# Fitting an antibody to a helical patch of Cas2

An arginine projects from a helix of the bacterial CRISPR-associated endoribonuclease Cas2, and the starting antibody Fv surrounds it with aromatic and acidic side chains.

Target sequence: MLLVAYDISNNKLRTKFAKFLEKFGGRLQYSVFEITNSKRVLDIVLAEIEGEFADRFAQTDSIIIFNMSKQCKMTKFGYAKNSDEDLIII

Starting design: VH: QVQLVQSGAEVKKPGSSVKVSCKASGGTSSSFFVSWVRQAPGQGLEYLGYIFPLFGSTNYNEKFKGRVTITADKSTSTAYMELSSLRSEDTAVYYCARELYSYEDGIITFDVWGQGTMVTVSS VL: DVVMTQSPLSLPVTLGQPASISCRSSQSLVNSNGNSLLNWFQQRPGQSPRRLIYKASNLDSGVPDRFSGSGSGTDFTLKISRVEAEDVGVYYCMQSLHDPETFGQGTKLEIK

The predicted pose of the binder on its target:
Amino acid sequence: MLLVAYDISNNKLRTKFAKFLEKFGGRLQYSVFEITNSKRVLDIVLAEIEGEFADRFAQTDSIIIFNMSKQCKMTKFGYAKNSDEDLIII
Amino acid sequence: QVQLVQSGAEVKKPGSSVKVSCKASGGTSSSFFVSWVRQAPGQGLEYLGYIFPLFGSTNYNEKFKGRVTITADKSTSTAYMELSSLRSEDTAVYYCARELYSYEDGIITFDVWGQGTMVTVSS
Amino acid sequence: DVVMTQSPLSLPVTLGQPASISCRSSQSLVNSNGNSLLNWFQQRPGQSPRRLIYKASNLDSGVPDRFSGSGSGTDFTLKISRVEAEDVGVYYCMQSLHDPETFGQGTKLEIK
Repeated sequence: MLLVAYDISNNKLRTKFAKFLEKFGGRLQYSVFEITNSKRVLDIVLAEIEGEFADRFAQTDSIIIFNMSKQCKMTKFGYAKNSDEDLIII
Repeated sequence: QVQLVQSGAEVKKPGSSVKVSCKASGGTSSSFFVSWVRQAPGQGLEYLGYIFPLFGSTNYNEKFKGRVTITADKSTSTAYMELSSLRSEDTAVYYCARELYSYEDGIITFDVWGQGTMVTVSS
Repeated sequence: DVVMTQSPLSLPVTLGQPASISCRSSQSLVNSNGNSLLNWFQQRPGQSPRRLIYKASNLDSGVPDRFSGSGSGTDFTLKISRVEAEDVGVYYCMQSLHDPETFGQGTKLEIK
């Protein structure tokens, strides 16, 4: 799987990026997604970041992508959610 | 409005190589994948692999691994497919086709095709 | 590789009559969003393939509405409600979820 973590200060840009990632996977946390691990998806994600997002970053903004092995074990802590494994933090 | 224009027909001997070009035109700034598909006379379609020219990333059908090389020249908007160690069964029309990501439509696969390049392998 | 099996392989049809082509995949074509990544292409004699249908049921731009696609998962159907002379050619299904992309054998549609 690919794990995408981001810290984007502009609300509109952050919302746009989250909606983009939702096309390829699901939200694990407010700014953390698990997306499809394929060469094709990774190339699309990198191209979109470079073309549509990176030039609009504030100095404190970042995106980190982890390419996780099949042996990766994920352990989750936290309280009840109102839907499908998503965490909602306003 | 993207068009894919391929190089002309080729006649090759067994054991040689062929390099087919695919030039994108039509004034788009969008990055897209260029895929290669072949069709032997009277036969169906067979996928060879792709390149993403922006990063030079490639992926090949395992059946052709070691014989096919796909490259791109971003400055001319042209992709290339090279097939080595040619055999008579490689006689086919070779097509390029695009795949792209659109925010509104998601992944769009093979919506535009080149005109095809006939490669004939004969002794 | 995912095997795509089309039926029938030869389809003679009378002008104005409906036609139906079946495509079956050896694996599910449903992606993480619930969409089936099954495409239909038409290849007229002497021409390059043309996409008709994507995501099992979405009609491509400029394709006549007498064409329709249905199915999900592993079983898919292309229908032509009323065959016209221009519909002669070979029809291919193709899956685009699993690597590598794979095509059905083709169905040759002819006017009898």

Every structure here is modeled, so read each effect on binding as a prediction, not a measurement.

The arginine is Arg40, and the site also includes a nonpolar stretch around Ile44 and Ala47 and a helix bearing Lys23 and Phe24. Antibody residues are labeled heavy or light, and unlabeled residues belong to Cas2. Numbering is sequential along each chain.

## Aromatic side chains along the helices

With heavy F55N, in CDR-H2, computed binding goes down. The phenylalanine lies against Asp43, Leu46, Ala47 and Glu50, whereas the mutant has no reliable pose. A small polar amide probably cannot cover this stretch of helix as a ring does.

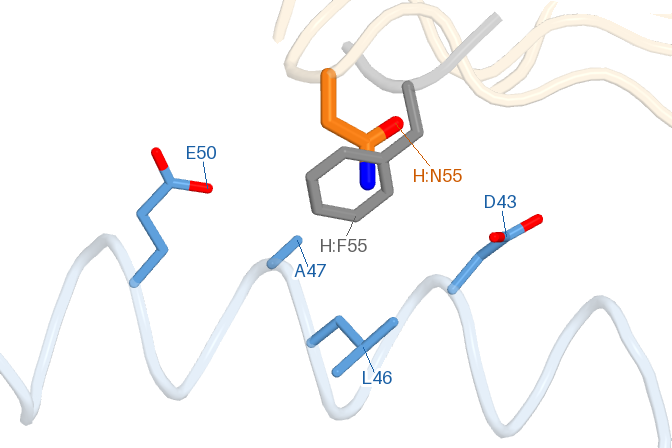
Heavy F55N is shown beside Asp43, Leu46, Ala47 and Glu50, with the old side chain gray, the new one orange and target residues blue. Dashes in these pictures mark polar contacts in a single prediction; the description keeps to bonds found in a majority of the models.

Heavy Y101E, in CDR-H3, is predicted to bind far more weakly. The tyrosine spans both helices, touching Phe20, Lys23, Phe24, Ile44 and Glu48. The mutant cannot be placed with confidence, but a carboxylate seems ill suited to an oily patch bordered by Glu48.

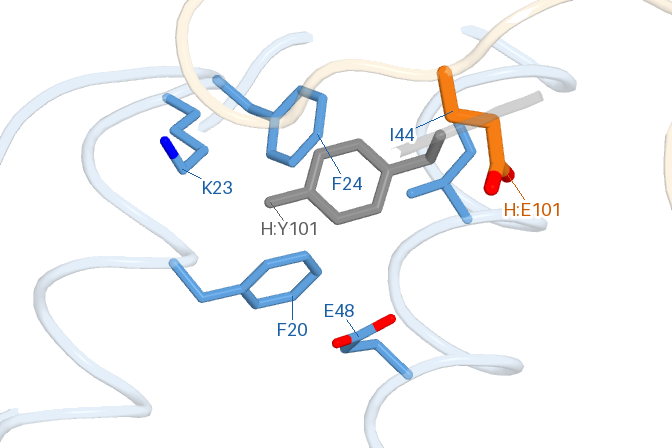
Heavy Y101E is laid onto the earlier pose, near Phe20, Lys23, Phe24, Ile44 and Glu48.

Heavy Y50R, in CDR-H2, leaves computed binding about the same and is not kept. A ring resting on Arg40 gives way to a like charge. Arg40 loses its hydrogen bond with heavy Tyr47 and gains one with the backbone of light Ser96, a rearrangement that may help accommodate the charge.

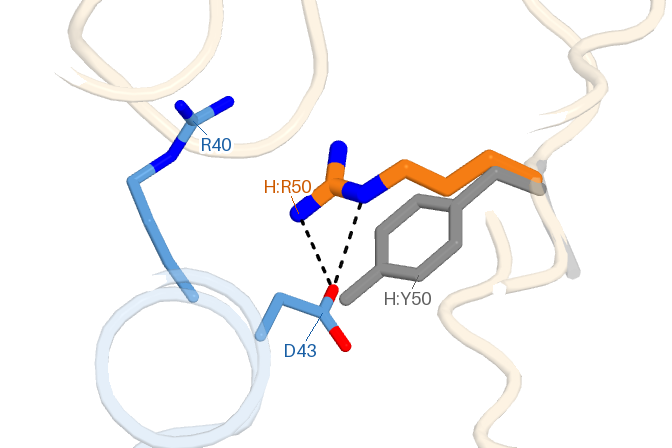
Heavy Y50R appears with Arg40 and Asp43, the old binder laid onto the new pose.

For heavy F52M + I107T, the predicted effect is negative. Heavy Phe52 covers Asp43 and Ala47, while heavy Ile107 meets Phe24 and Ile44. Lost nonpolar contact is a plausible cause, though the new pose is uncertain and either edit could be responsible. The starting design remains the best design so far.

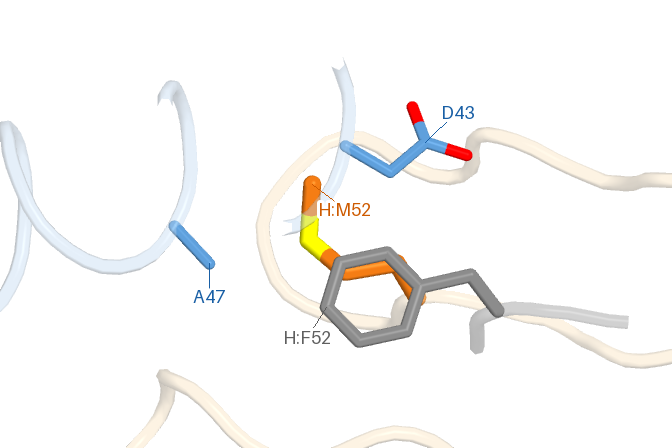
Heavy F52M is shown with Asp43 and Ala47.

## Around Lys23 and Arg40

With light N33Q + E101Y, computed binding goes up sharply, and this mutant becomes the best design so far. In CDR-L1, light Gln33 leans on Lys23, where the asparagine bonds to its backbone. In CDR-L3, light Tyr101 replaces a salt bridge to Arg40 with packing and a hydrogen bond, a combination that suits arginine's flat, charged end. Light Ser32 also gains bonds to the backbone of Glu22 and Lys23, and heavy Tyr103 reaches Lys16. Neither edit can take sole credit.

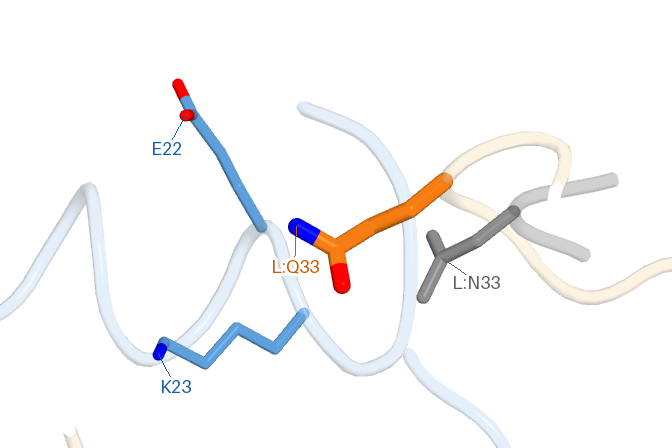
Light N33Q is shown with Glu22 and Lys23.

Heavy Y103K, in CDR-H3, has a roughly neutral predicted effect and is dropped. The lysine gives up packing against Lys16 and Phe20 but keeps the backbone bond to Lys23. Its new salt bridge with Glu52 may be offset by repulsion from Lys16.

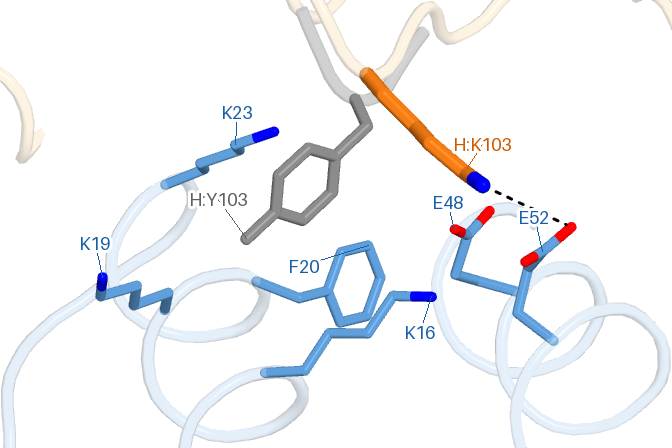
Heavy Y103K appears among Lys16, Phe20, Lys23 and Glu52.

The mutant heavy T58Q + G106L is predicted to bind much more weakly. Heavy Thr58 bonds to Lys39 through its backbone, and heavy Gly106 only grazes Lys23. Replacing a glycine could distort CDR-H3, but without a dependable pose the cause stays open.

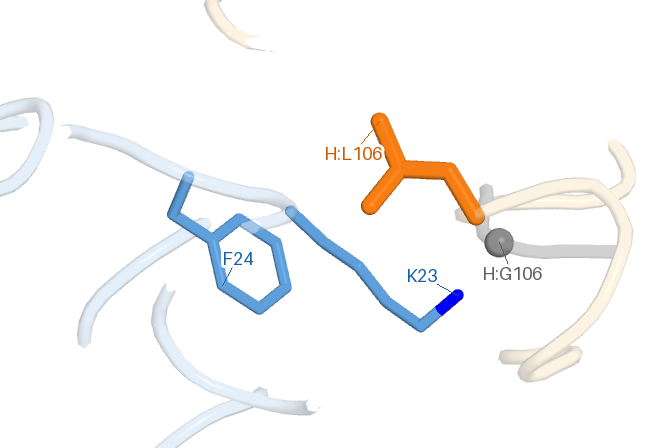
Heavy G106L is shown with Lys23 and Phe24.

Heavy F33M + light S32L sends computed binding down. In CDR-H1, methionine keeps the ring's contacts with Arg40 and Ile44 but loses Asp43. Leucine still touches Gly25, yet has no hydroxyl to make serine's bonds to the backbone of Glu22, Lys23 and Gly25. Either loss could matter.

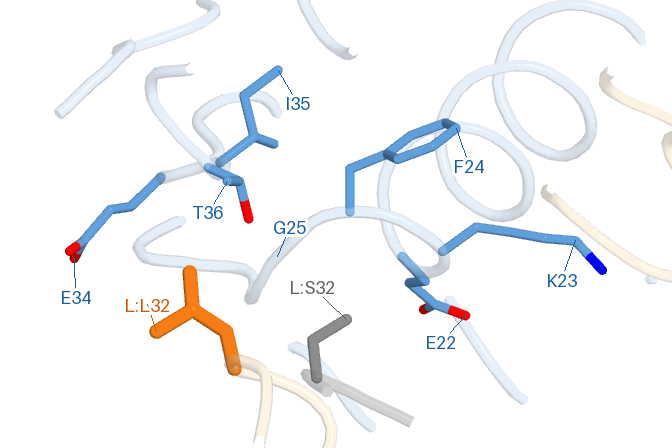
Light S32L appears beside Glu22, Lys23, Phe24 and Gly25.

The predicted effect of heavy Y50N + light D99Y is strongly negative. Both original residues hold Arg40: heavy Tyr50 lies against it and bonds to its backbone, while light Asp99 forms a salt bridge. No trustworthy pose emerges, perhaps because the arginine loses cover and a countercharge together.

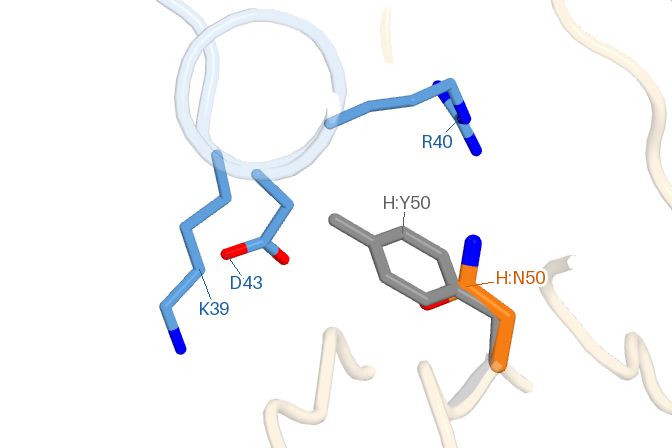
Heavy Y50N is laid onto the earlier pose, near Lys39, Arg40 and Asp43.

With heavy Y50Q + F52N, computed binding goes down steeply. The original rings cover Arg40, Asp43 and Ala47, and the mutant's placement is uncertain. Amides probably offer this helix too little surface, though the edits cannot be judged separately.

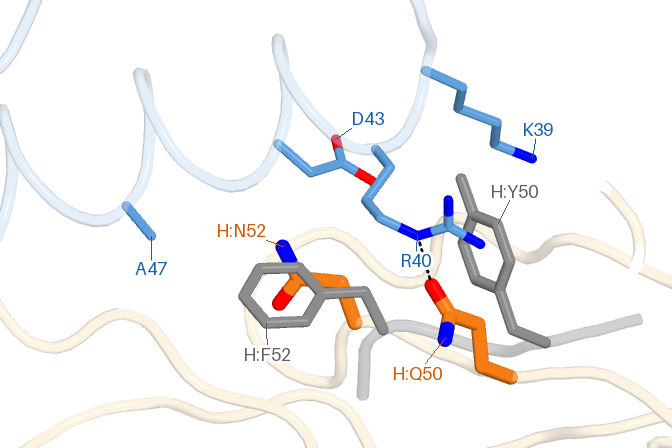
Heavy Y50Q + F52N is shown with Lys39, Arg40, Asp43 and Ala47.

Light S32H is predicted to bind about as tightly, so serine stays. Histidine exchanges serine's hydrogen bonds for one to the backbone of Phe24 and rests against Phe24 and Gly25. This backbone seems to accept different polar partners.

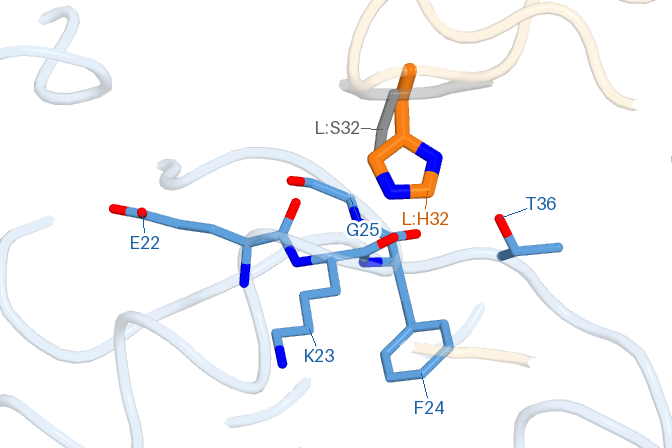
Light S32H appears beside Glu22, Lys23, Phe24 and Gly25.

## The heavy loops across the helical face

Heavy Y101L has a large negative predicted effect. The tyrosine stretches from Phe20 and Phe24 to Ile44 and Glu48, while the leucine mutant finds no convincing pose. Since glutamate also fares badly, the position appears to need the ring's reach and shape, beyond mere hydrophobicity.

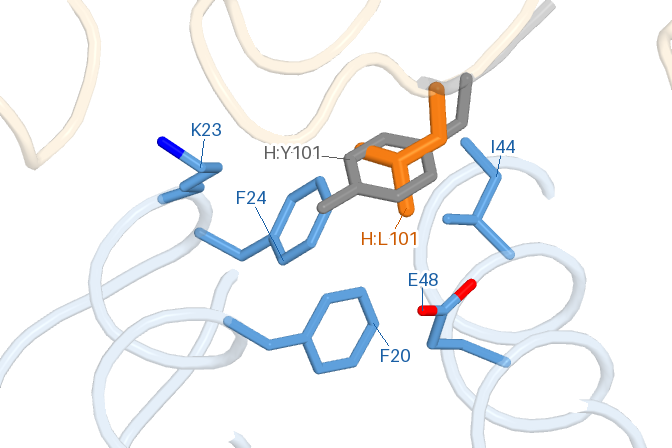
Heavy Y101L is shown with Phe20, Lys23, Phe24, Ile44 and Glu48.

Heavy F55N, now made alongside the retained light edits, is predicted to bind far more weakly. Asparagine only brushes Asp43 and loses Leu46, Ala47 and Glu50 altogether, supporting the idea that this surface needs broad nonpolar cover.

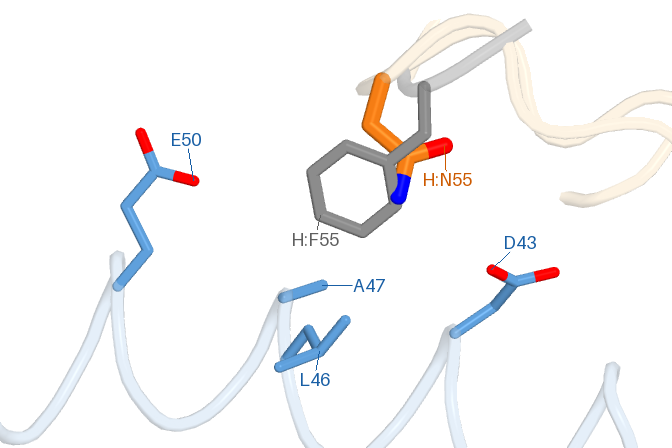
Heavy F55N appears beside Asp43, Leu46, Ala47 and Glu50.

For heavy Y103A + F110I, both in CDR-H3, the predicted effect is positive, and both edits join the best design so far. Alanine sheds the contacts with Lys16 and Phe20 but keeps the backbone bond to Lys23. Neither residue at heavy position 110 touches Cas2 steadily.

Elsewhere, heavy Phe52 reaches Ile44, heavy Ile108 meets Arg40, and light Gln33 bonds to the backbone of Glu22. Heavy Tyr50 loses its bond to the Arg40 backbone, and heavy Tyr101 leaves Phe20 and Lys23. The loop may settle differently, but the contacts do not reveal which edit helps.

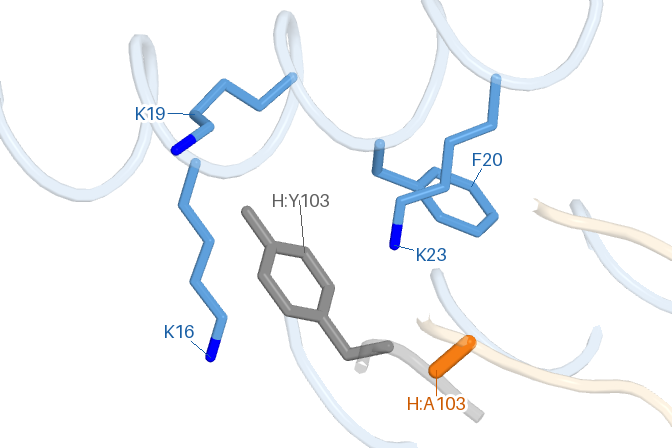
Heavy Y103A is shown with Lys16, Lys19, Phe20 and Lys23.

With heavy Y50E, computed binding goes down sharply. Glutamate keeps the packing against Arg40 and adds a salt bridge, and heavy Ile108 gains contact with Ile44, so the contacts alone do not explain the result. Another acid may be costly to bury near Asp43 and the acids already around Arg40.

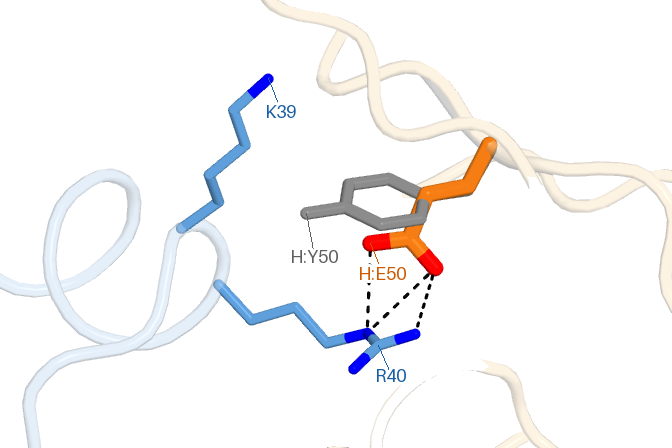
Heavy Y50E appears beside Lys39 and Arg40.

Heavy Y101K + D105L is predicted to bind much more weakly. Lysine abandons Phe24 and Ile44 for a salt bridge with Glu48, while leucine loses the aspartate's faint contact with Lys23. New contacts from heavy Ile108 to Val41 and from light Gln33 to the Lys23 backbone do not compensate. The earlier single edits of heavy Tyr101 make the missing ring the likelier cause.

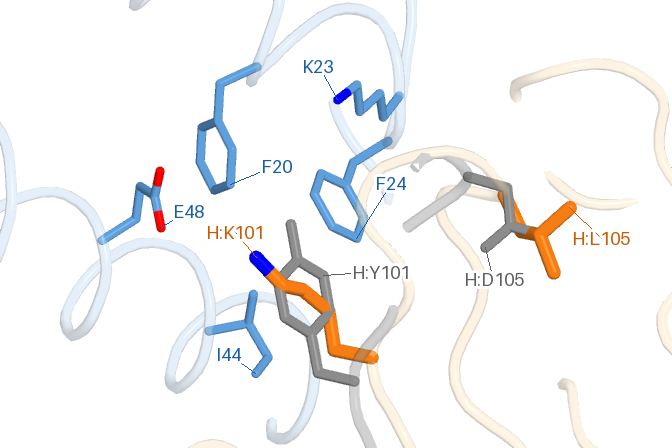
Heavy Y101K + D105L is shown with Lys23, Phe24, Ile44 and Glu48.

Heavy Y50F leaves computed binding essentially unchanged and is not carried forward. Phenylalanine still lies against Arg40 and also touches Lys39, so the hydroxyl looks dispensable. Tyrosine, phenylalanine and arginine all have broad, flat groups that can stack on an arginine, which may explain why they are tolerated and glutamate is not.

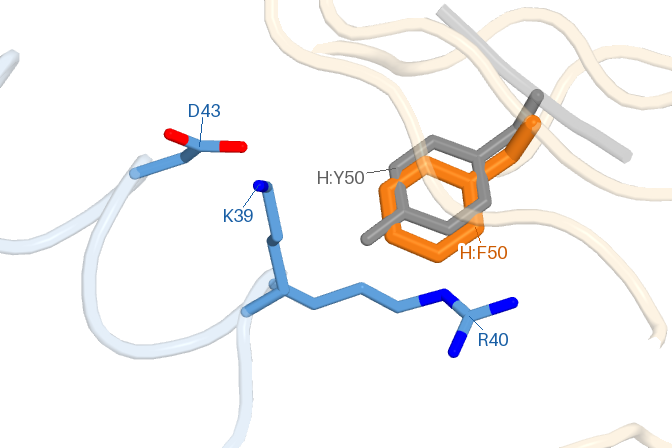
Heavy Y50F appears beside Lys39, Arg40 and Asp43.

Heavy S31R, in CDR-H1, is predicted to bind more tightly and is kept. Serine makes no lasting contact, whereas arginine extends along Ile44 and Ala47, bonds to the backbone of Ala47 and forms a salt bridge with Glu48. Its length apparently lets it reach that acid while heavy Tyr101 still covers the nonpolar patch.

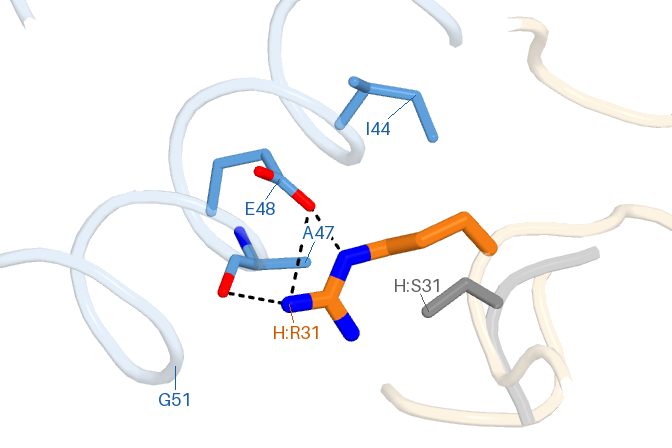
Heavy S31R is shown with Ile44, Ala47, Glu48 and Gly51.

## The whole interface

The best design overall carries heavy S31R + Y103A + F110I and light N33Q + E101Y. It is predicted to bind far more tightly than the start, with a confidently modeled interface.

Final design: VH: QVQLVQSGAEVKKPGSSVKVSCKASGGTSSRFFVSWVRQAPGQGLEYLGYIFPLFGSTNYNEKFKGRVTITADKSTSTAYMELSSLRSEDTAVYYCARELYSAEDGIITIDVWGQGTMVTVSS VL: DVVMTQSPLSLPVTLGQPASISCRSSQSLVNSQGNSLLNWFQQRPGQSPRRLIYKASNLDSGVPDRFSGSGSGTDFTLKISRVEAEDVGVYYCMQSLHDPYTFGQGTKLEIK

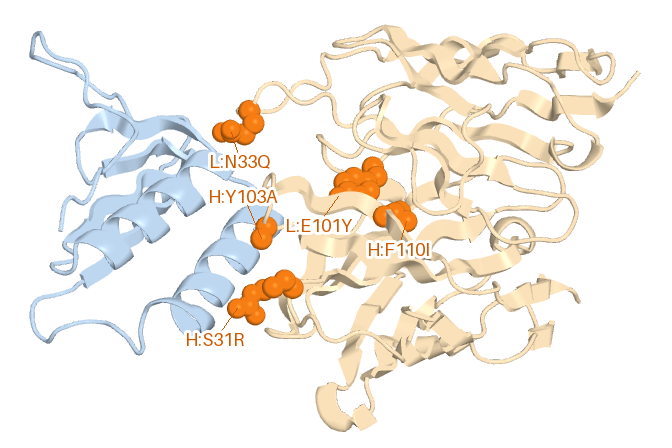
The final complex shows Cas2 in pale blue, the antibody in pale orange and the changed side chains as orange spheres.

The predictions favor enclosing Arg40 with rings, from heavy Phe33, heavy Tyr50 and light Tyr101, while heavy Glu99 and light Asp99 balance its charge. They favor aromatic cover along the helices, most clearly heavy Phe55 over Leu46 and Ala47 and heavy Tyr101 over Phe24 and Ile44. Heavy Phe52 fits this pattern, though it is tested only in pairs. At the edges, they favor a long, positive side chain at heavy position 31 and probably a hydrogen-bonding one at light position 32, while heavy position 103 needs no ring.

They disfavor giving up the rings at heavy positions 55 and 101, or putting an acid at heavy position 50. On this surface, a new salt bridge appears to help when the aromatic packing stays in place, and is no improvement when it costs a ring.